Scientist: The target is cysteine dioxygenase from Actinomycetota: MATTAPLFPCALETLGDLVPHDGILQPLELEDVARALVTRAEIWEPLVRIDRAQRRYELVYEDERMDAWVLSWMPGQGTGFHDHYISSVGLAVAAGAVREDQMRYGMPAIERHLRPGDARHGNPSYIHRVQHWEGEPAVTIHVYSPRLDWVGQYRVDEDGVVRREPSPGRNELKDQLIAEGALNGVLERF

The starting design is a 66-residue minibinder: MKKWRLKEMEILKPEKDEEGTEYIHIRSTYENEDGDEVIRDATMELEDFNSGFTPYNIIELDDDEQ

Structure prediction before any mutation:
Amino acid sequence: MATTAPLFPCALETLGDLVPHDGILQPLELEDVARALVTRAEIWEPLVRIDRAQRRYELVYEDERMDAWVLSWMPGQGTGFHDHYISSVGLAVAAGAVREDQMRYGMPAIERHLRPGDARHGNPSYIHRVQHWEGEPAVTIHVYSPRLDWVGQYRVDEDGVVRREPSPGRNELKDQLIAEGALNGVLERF
Amino acid sequence: MKKWRLKEMEILKPEKDEEGTEYIHIRSTYENEDGDEVIRDATMELEDFNSGFTPYNIIELDDDEQ
């Protein structure tokens, strides 16, 4: 019995129907794709991982326009403040809850607690961090266009200067993939 | 015309002018596809920066601007 998805066996090809056009997607479009993927549990649920040692992530879909990932968050897991280089992001919660902090300079970050039904988007200059809030695990879907390549990581020096340094976007994810043998090509740190 | 990607960025503490408007000073380092680097300094109102009108992470510069 189907609840929210078609009964057809062609799951990966049906993801193309969720993506609204060829070419680069805008932030609100990415948010909509992320929300739609959340309703397709048959696609993302087998990709959920429970790993208390390190944050887990799995590729859901990738083409020339975008990629989509399922992230699993256990208590204590999160990111630092970052942007997504040239990519925009859509983010939706599939299970549990996460805390997103949106960076503002000279002011406290905007704190949001996101639960199933909630979604966010950001353009390439959007700076945020995400961390576990509720669930074992919390589960989020992240969609990027163009495909995630690099990120900028932000820190605040003791003198109060905010500094951005580039790093490969998949580096936050790649240690897990390399440990599992999923990436036979090497994602290099820069 | 070349595309320049944002590499490093420093954002200094806000300063106020005589009217109490807060400004920030930003130093950005960009790299093009040939590996050249360029530094751009900008001053903007803090409110404008926080509104999301931050410069795009990839910019195009005419040869005259290099």

How does it sit on the target?

Colleague: Its first strand runs along a target strand, with binder M9 and I11 hydrogen bonding, backbone to backbone, with target R164 and V162. Binder E10 forms a salt bridge with target R163. Nearby, binder I11, P14, I24, L46 and F49 gather around target Y105, while binder R5 and N57 meet target Y85, and binder I58 rests against target I86. These structures and all the effects on binding are computed rather than measured, so they may be mistaken.

Scientist: What happens with L12G and T54V in the binder?

Colleague: Together they are predicted to improve binding. G12 gives up leucine's contact with target V161 but keeps the backbone hydrogen bond to Y105. T54 only grazed target S125, whereas V54 lies against Y85, a reasonable partner for a nonpolar side chain. The binder also repositions, bringing its L6 onto target P166 and its E8 into a salt bridge with target R155. Neither edit can take sole credit, and both are carried forward.

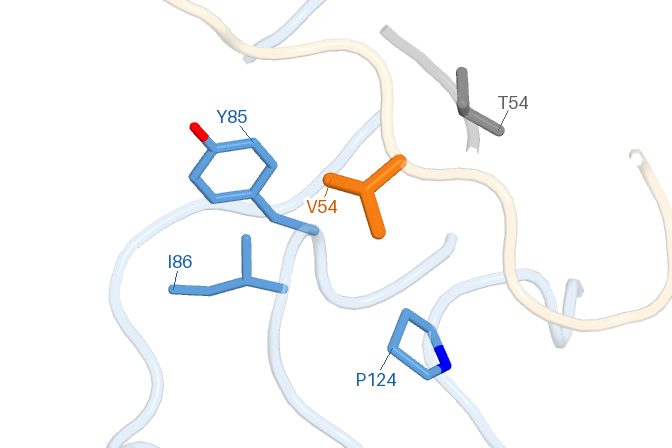
T54V near target Y85, I86 and P124, with the old binder laid onto the new pose, the old side chain gray, the new one orange and target residues blue. Each close-up shows one of several predicted models, with close polar atoms joined by dashes; a bond that most other predictions lack is treated as absent in the text.

Scientist: And adding I11V and L46F?

Colleague: That mutant is predicted to impair binding severely. V11 retains the contacts with target Y105 and V162, and F46 still meets Y105, although binder N57 leaves target P166. Such similar contacts hardly explain the size of the loss. Perhaps shortening one side chain and enlarging the other spoils the fit around Y105.

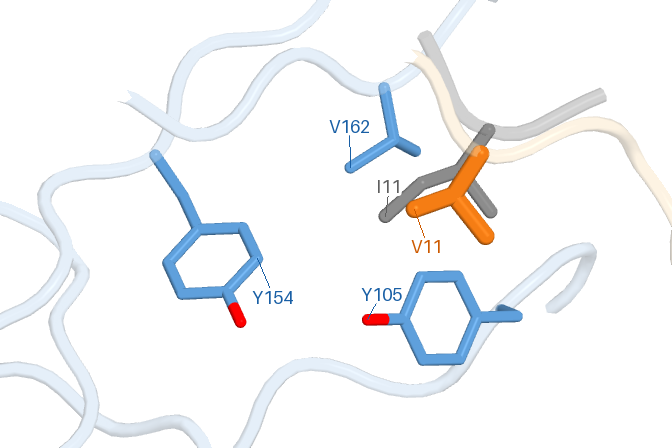
I11V beside target Y105, Y154 and V162.

Scientist: What about L6Y with M9I?

Colleague: The pair is predicted to diminish binding. L6 touched target P166, while the larger tyrosine also reaches Y85, R164 and E165 and hydrogen bonds to R164. I9 keeps methionine's contacts with target R164, but binder E8 stops resting against target R163 and E165. Wider contact at one position need not mean a better overall fit, and both edits are dropped.

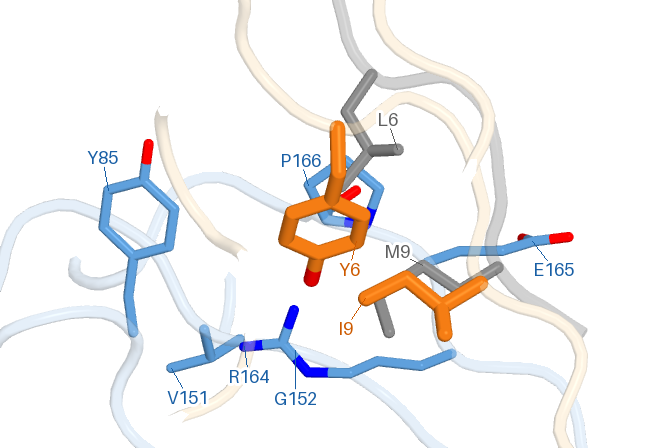
L6Y and M9I with target residues including Y85, R164, E165 and P166.

Scientist: How do the loop edits G52S and F53Q fare?

Colleague: They are predicted to impair binding. The backbone hydrogen bond from position 52 moves from target S125 to N123, and Q53 loses phenylalanine's faint contact with S125. The binder settles differently, regaining some starting contacts and breaking its E8 salt bridge to target R155. That may undo part of the earlier gain.

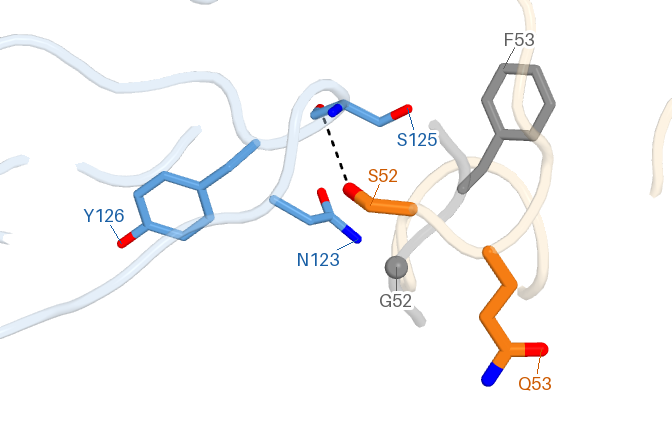
G52S and F53Q near target N123, S125 and Y126, with the old binder overlaid on the new pose.

Scientist: What does L6K do alone?

Colleague: Lysine there is predicted to diminish binding. It leaves target P166 and lies against R164, gaining a backbone hydrogen bond but bringing two positive charges together. The binder moves, and its E8 loses salt bridges to target R155 and R163. Repulsion and those lost pairings plausibly account for the result.

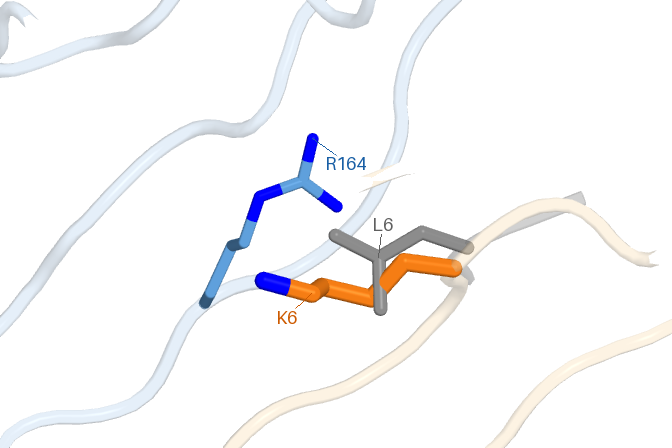
L6K beside target R164, with the old binder overlaid on the new pose.

Scientist: And G52N?

Colleague: Predicted binding is essentially unchanged. Glycine's backbone hydrogen bond to target S125 fades to a glancing contact, and binder V54 leaves target Y85. Meanwhile binder N50 gains contacts with target R104 and Y105, which may compensate. The best design so far keeps its glycine.

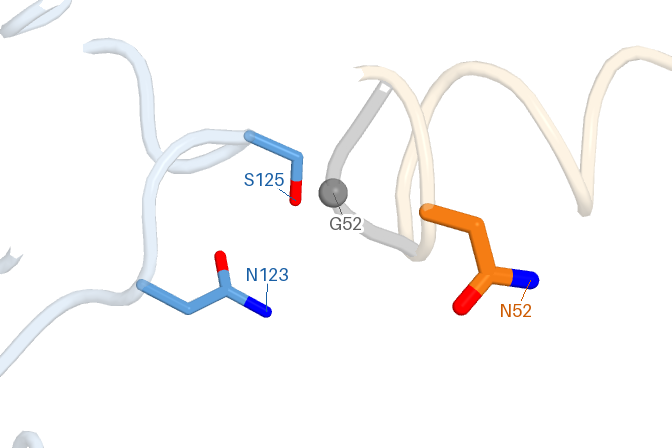
G52N near target N123 and S125.

Scientist: What comes of E10A with I11K?

Colleague: This mutant is predicted to diminish binding drastically. It cannot be placed reliably on the target, so its contacts are unknown. Previously, E10 paired with target R163, and I11 nestled against Y105 and V162. Removing the acid and putting a charge into that hydrophobic patch could both be costly, but their effects cannot be separated.

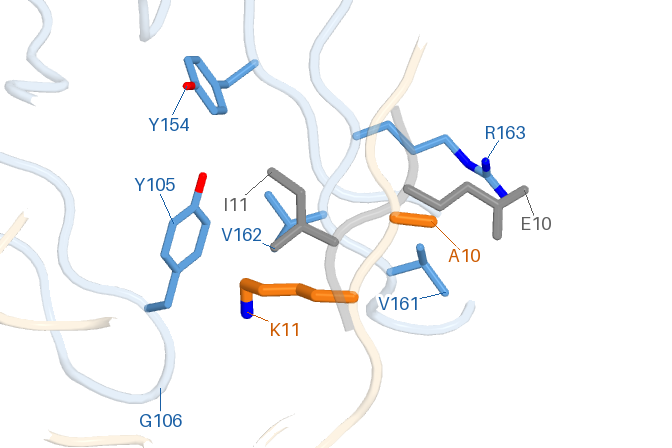
E10A and I11K with target residues including Y105, V161, V162 and R163.

Scientist: How about L46A, in the helix?

Colleague: It is predicted to impair binding. Leucine sat against target Y105, which alanine scarcely reaches. Binder N50 gains contacts with target R104 and Y105, but binder N57 loses contacts with target Y85, W150 and P166. I infer that the Y105 ring benefits from more nonpolar cover than a methyl group provides, and leucine stays.

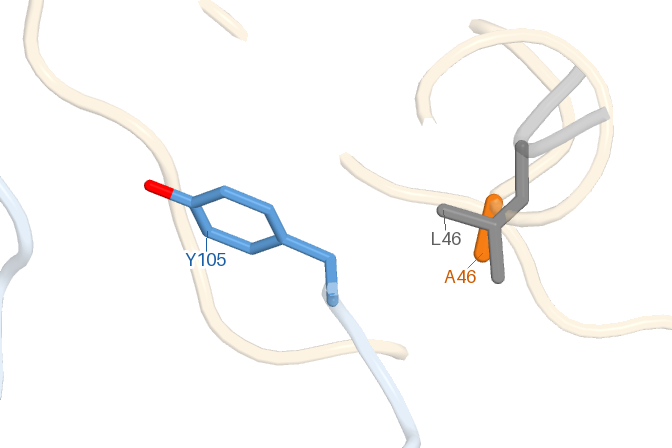
L46A beside target Y105.

Scientist: What about L6M?

Colleague: Methionine is predicted to boost binding. Like leucine, it rests on target P166. Elsewhere, binder R5 gains a hydrogen bond to target Y85 and contact with W150, and binder N50 bonds to the backbone of target Y105, although binder E8 loses some packing. A flexible, unbranched side chain may let its neighbours settle better. L6M joins L12G and T54V in the best design so far.

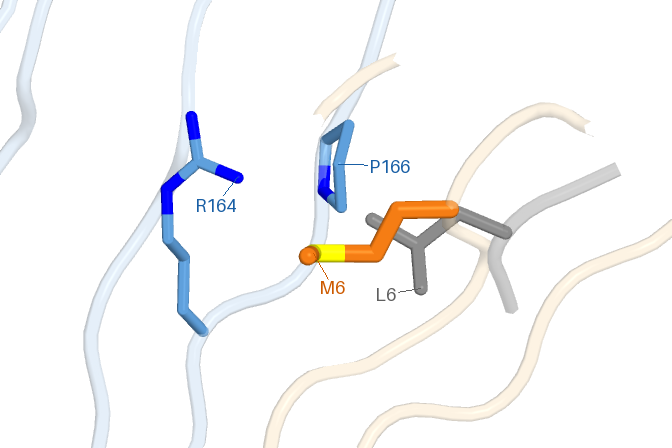
L6M near target R164 and P166.

Scientist: On that design, what do N32T and V54P do?

Colleague: They are predicted to diminish binding. Position 32 makes no lasting target contact with either side chain, and P54 loses what had become valine's light touch on target S125. Binder R5 and N57 both lose hydrogen bonds to target Y85. Proline may constrain the loop unfavorably, though N32T could also matter through the fold.

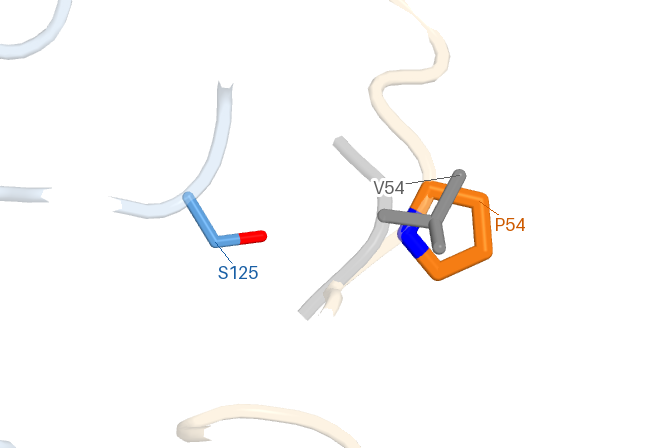
V54P beside target S125.

Scientist: And M9E together with N57A?

Colleague: That combination is predicted to impair binding. E9 keeps the backbone pairing with target R164 and adds a salt bridge to it. A57 has a backbone hydrogen bond to target Y85 and touches W150, but lacks asparagine's side-chain bonds to Y85 and R164. Binder R5 also loses its bond to Y85. Those losses may outweigh the salt bridge, or glutamate may itself fit poorly.

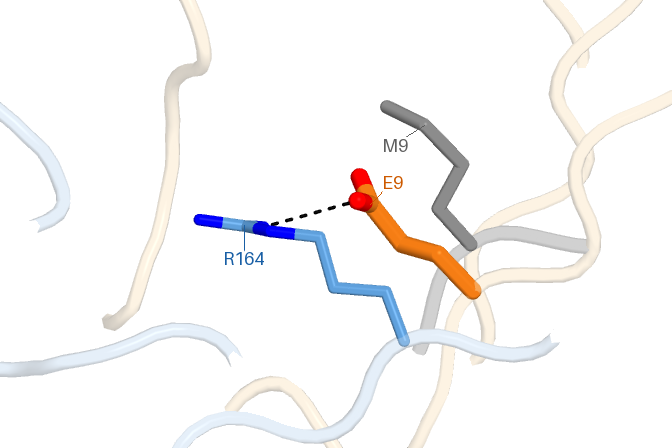
M9E beside target R164.

Scientist: What is the effect of I58L?

Colleague: The swap is predicted to diminish binding. Isoleucine only brushed target Y85, whereas leucine sits against I86. That looks like a sensible hydrophobic pairing, so the contacts do not explain the loss. Isoleucine stays.

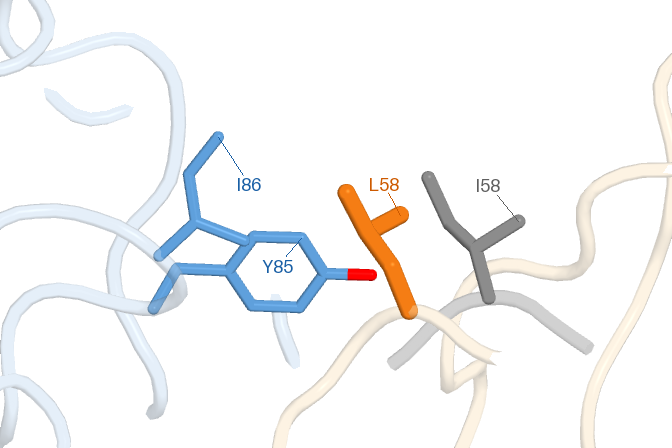
I58L near target Y85 and I86.

Scientist: How does G52S do when paired with Y56K?

Colleague: This mutant is predicted to improve binding. G52 had a marginal contact with target S125, while S52 has no persistent one, nor does position 56 before or after. Binder K13 gains a hydrogen bond to the backbone of target D159 and contact with G160, as binder N57 loses its bond to target Y85. The benefit seems indirect and cannot be assigned to either edit. Both enter the best design so far.

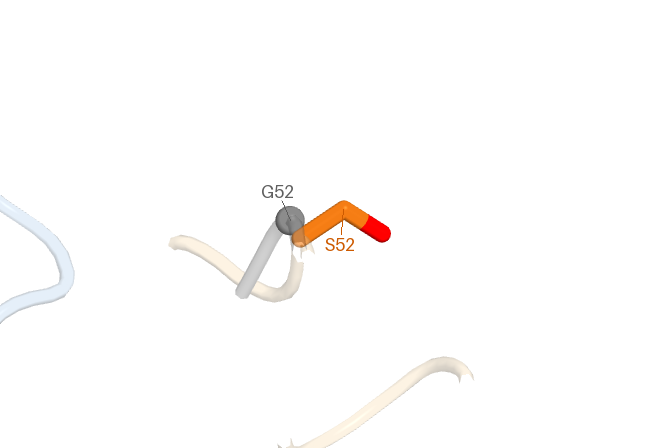
G52S, with no target residue near enough to be drawn.

Scientist: What happens with K13P?

Colleague: It is predicted to leave binding about the same. Proline gives up lysine's contacts with target D159 and G160 and just skims Y105. Those lysine contacts may therefore be dispensable, or proline may compensate by stiffening the loop. K13 is retained.

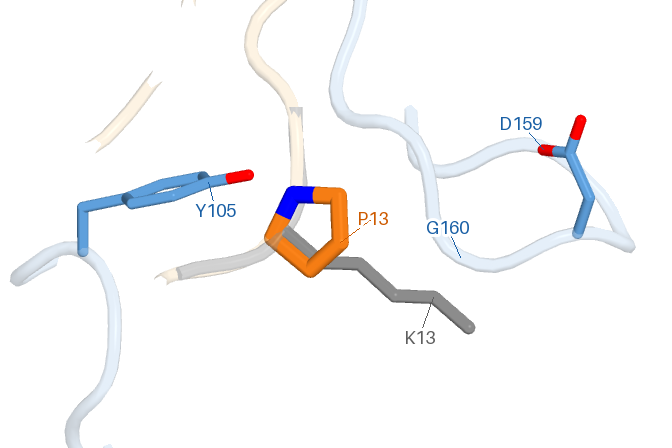
K13P near target Y105, D159 and G160.

Scientist: And M6E?

Colleague: Glutamate here is predicted to impair binding. It keeps the contact with target P166 and forms a salt bridge with R164. Despite some gains elsewhere, binder R5 loses its bond to target Y85, and binder K13 leaves target D159 and G160. Since lysine also fared poorly, this position may favor a nonpolar side chain over either charge.

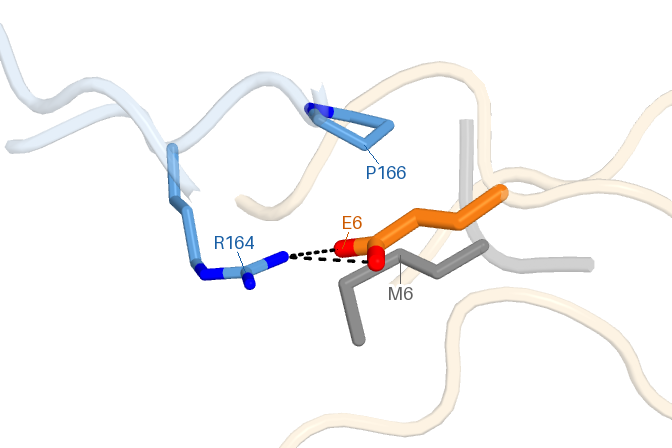
M6E near target R164 and P166.

Scientist: What about M9Q?

Colleague: That edit is predicted to diminish binding. Glutamine preserves the backbone pairing with target R164 but loses methionine's packing against it. Binder E10 and N50 also slip off target V161 and R104, respectively. Methionine probably suits the hydrocarbon stretch of the arginine better than a polar amide does.

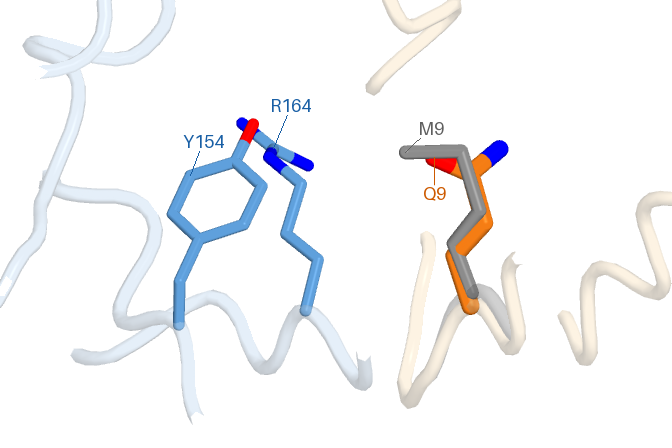
M9Q near target Y154 and R164.

Scientist: Which design is best overall?

Colleague: The one carrying L6M, L12G, G52S, T54V and Y56K. Together these edits are predicted to boost binding greatly over the start, and the interface is modelled with confidence. Its sequence is: MKKWRMKEMEIGKPEKDEEGTEYIHIRSTYENEDGDEVIRDATMELEDFNSSFVPKNIIELDDDEQ

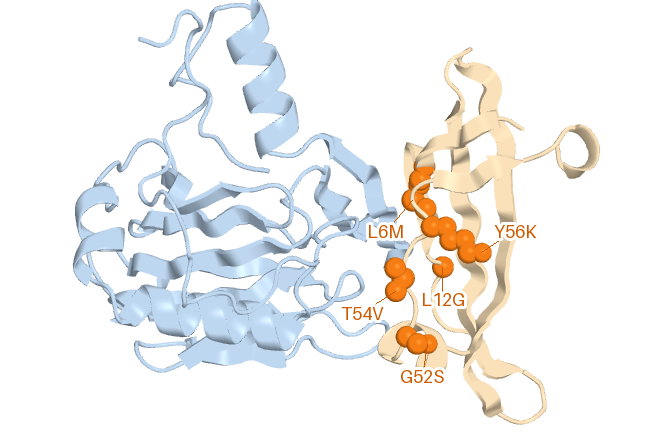
The final complex, with the target pale blue, the binder pale orange and side chains that differ from the start as orange spheres.

Scientist: So what does this target want from a binder?

Colleague: The predictions favor a strand that pairs through binder positions 9 and 11 with target R164 and V162, with acidic E8 and E10 meeting target R163. They favor methionine at 6 against target P166, and at 9 against R164. Around target Y105 they favor a nonpolar cradle of binder I11, P14, I24, L46 and F49, with hydrogen bonds from binder N50 and the backbone at 11 and 12. Polar binder R5 and N57 supply hydrogen bonds to target Y85 and R164.

They argue against a charge at binder position 6, glutamine at 9, alanine at 46 and leucine at 58. The largest predicted losses come from paired edits that both alter I11, so that residue and its surroundings deserve particular caution. An added salt bridge to target R164 is not enough to improve predicted binding in either mutant that forms one.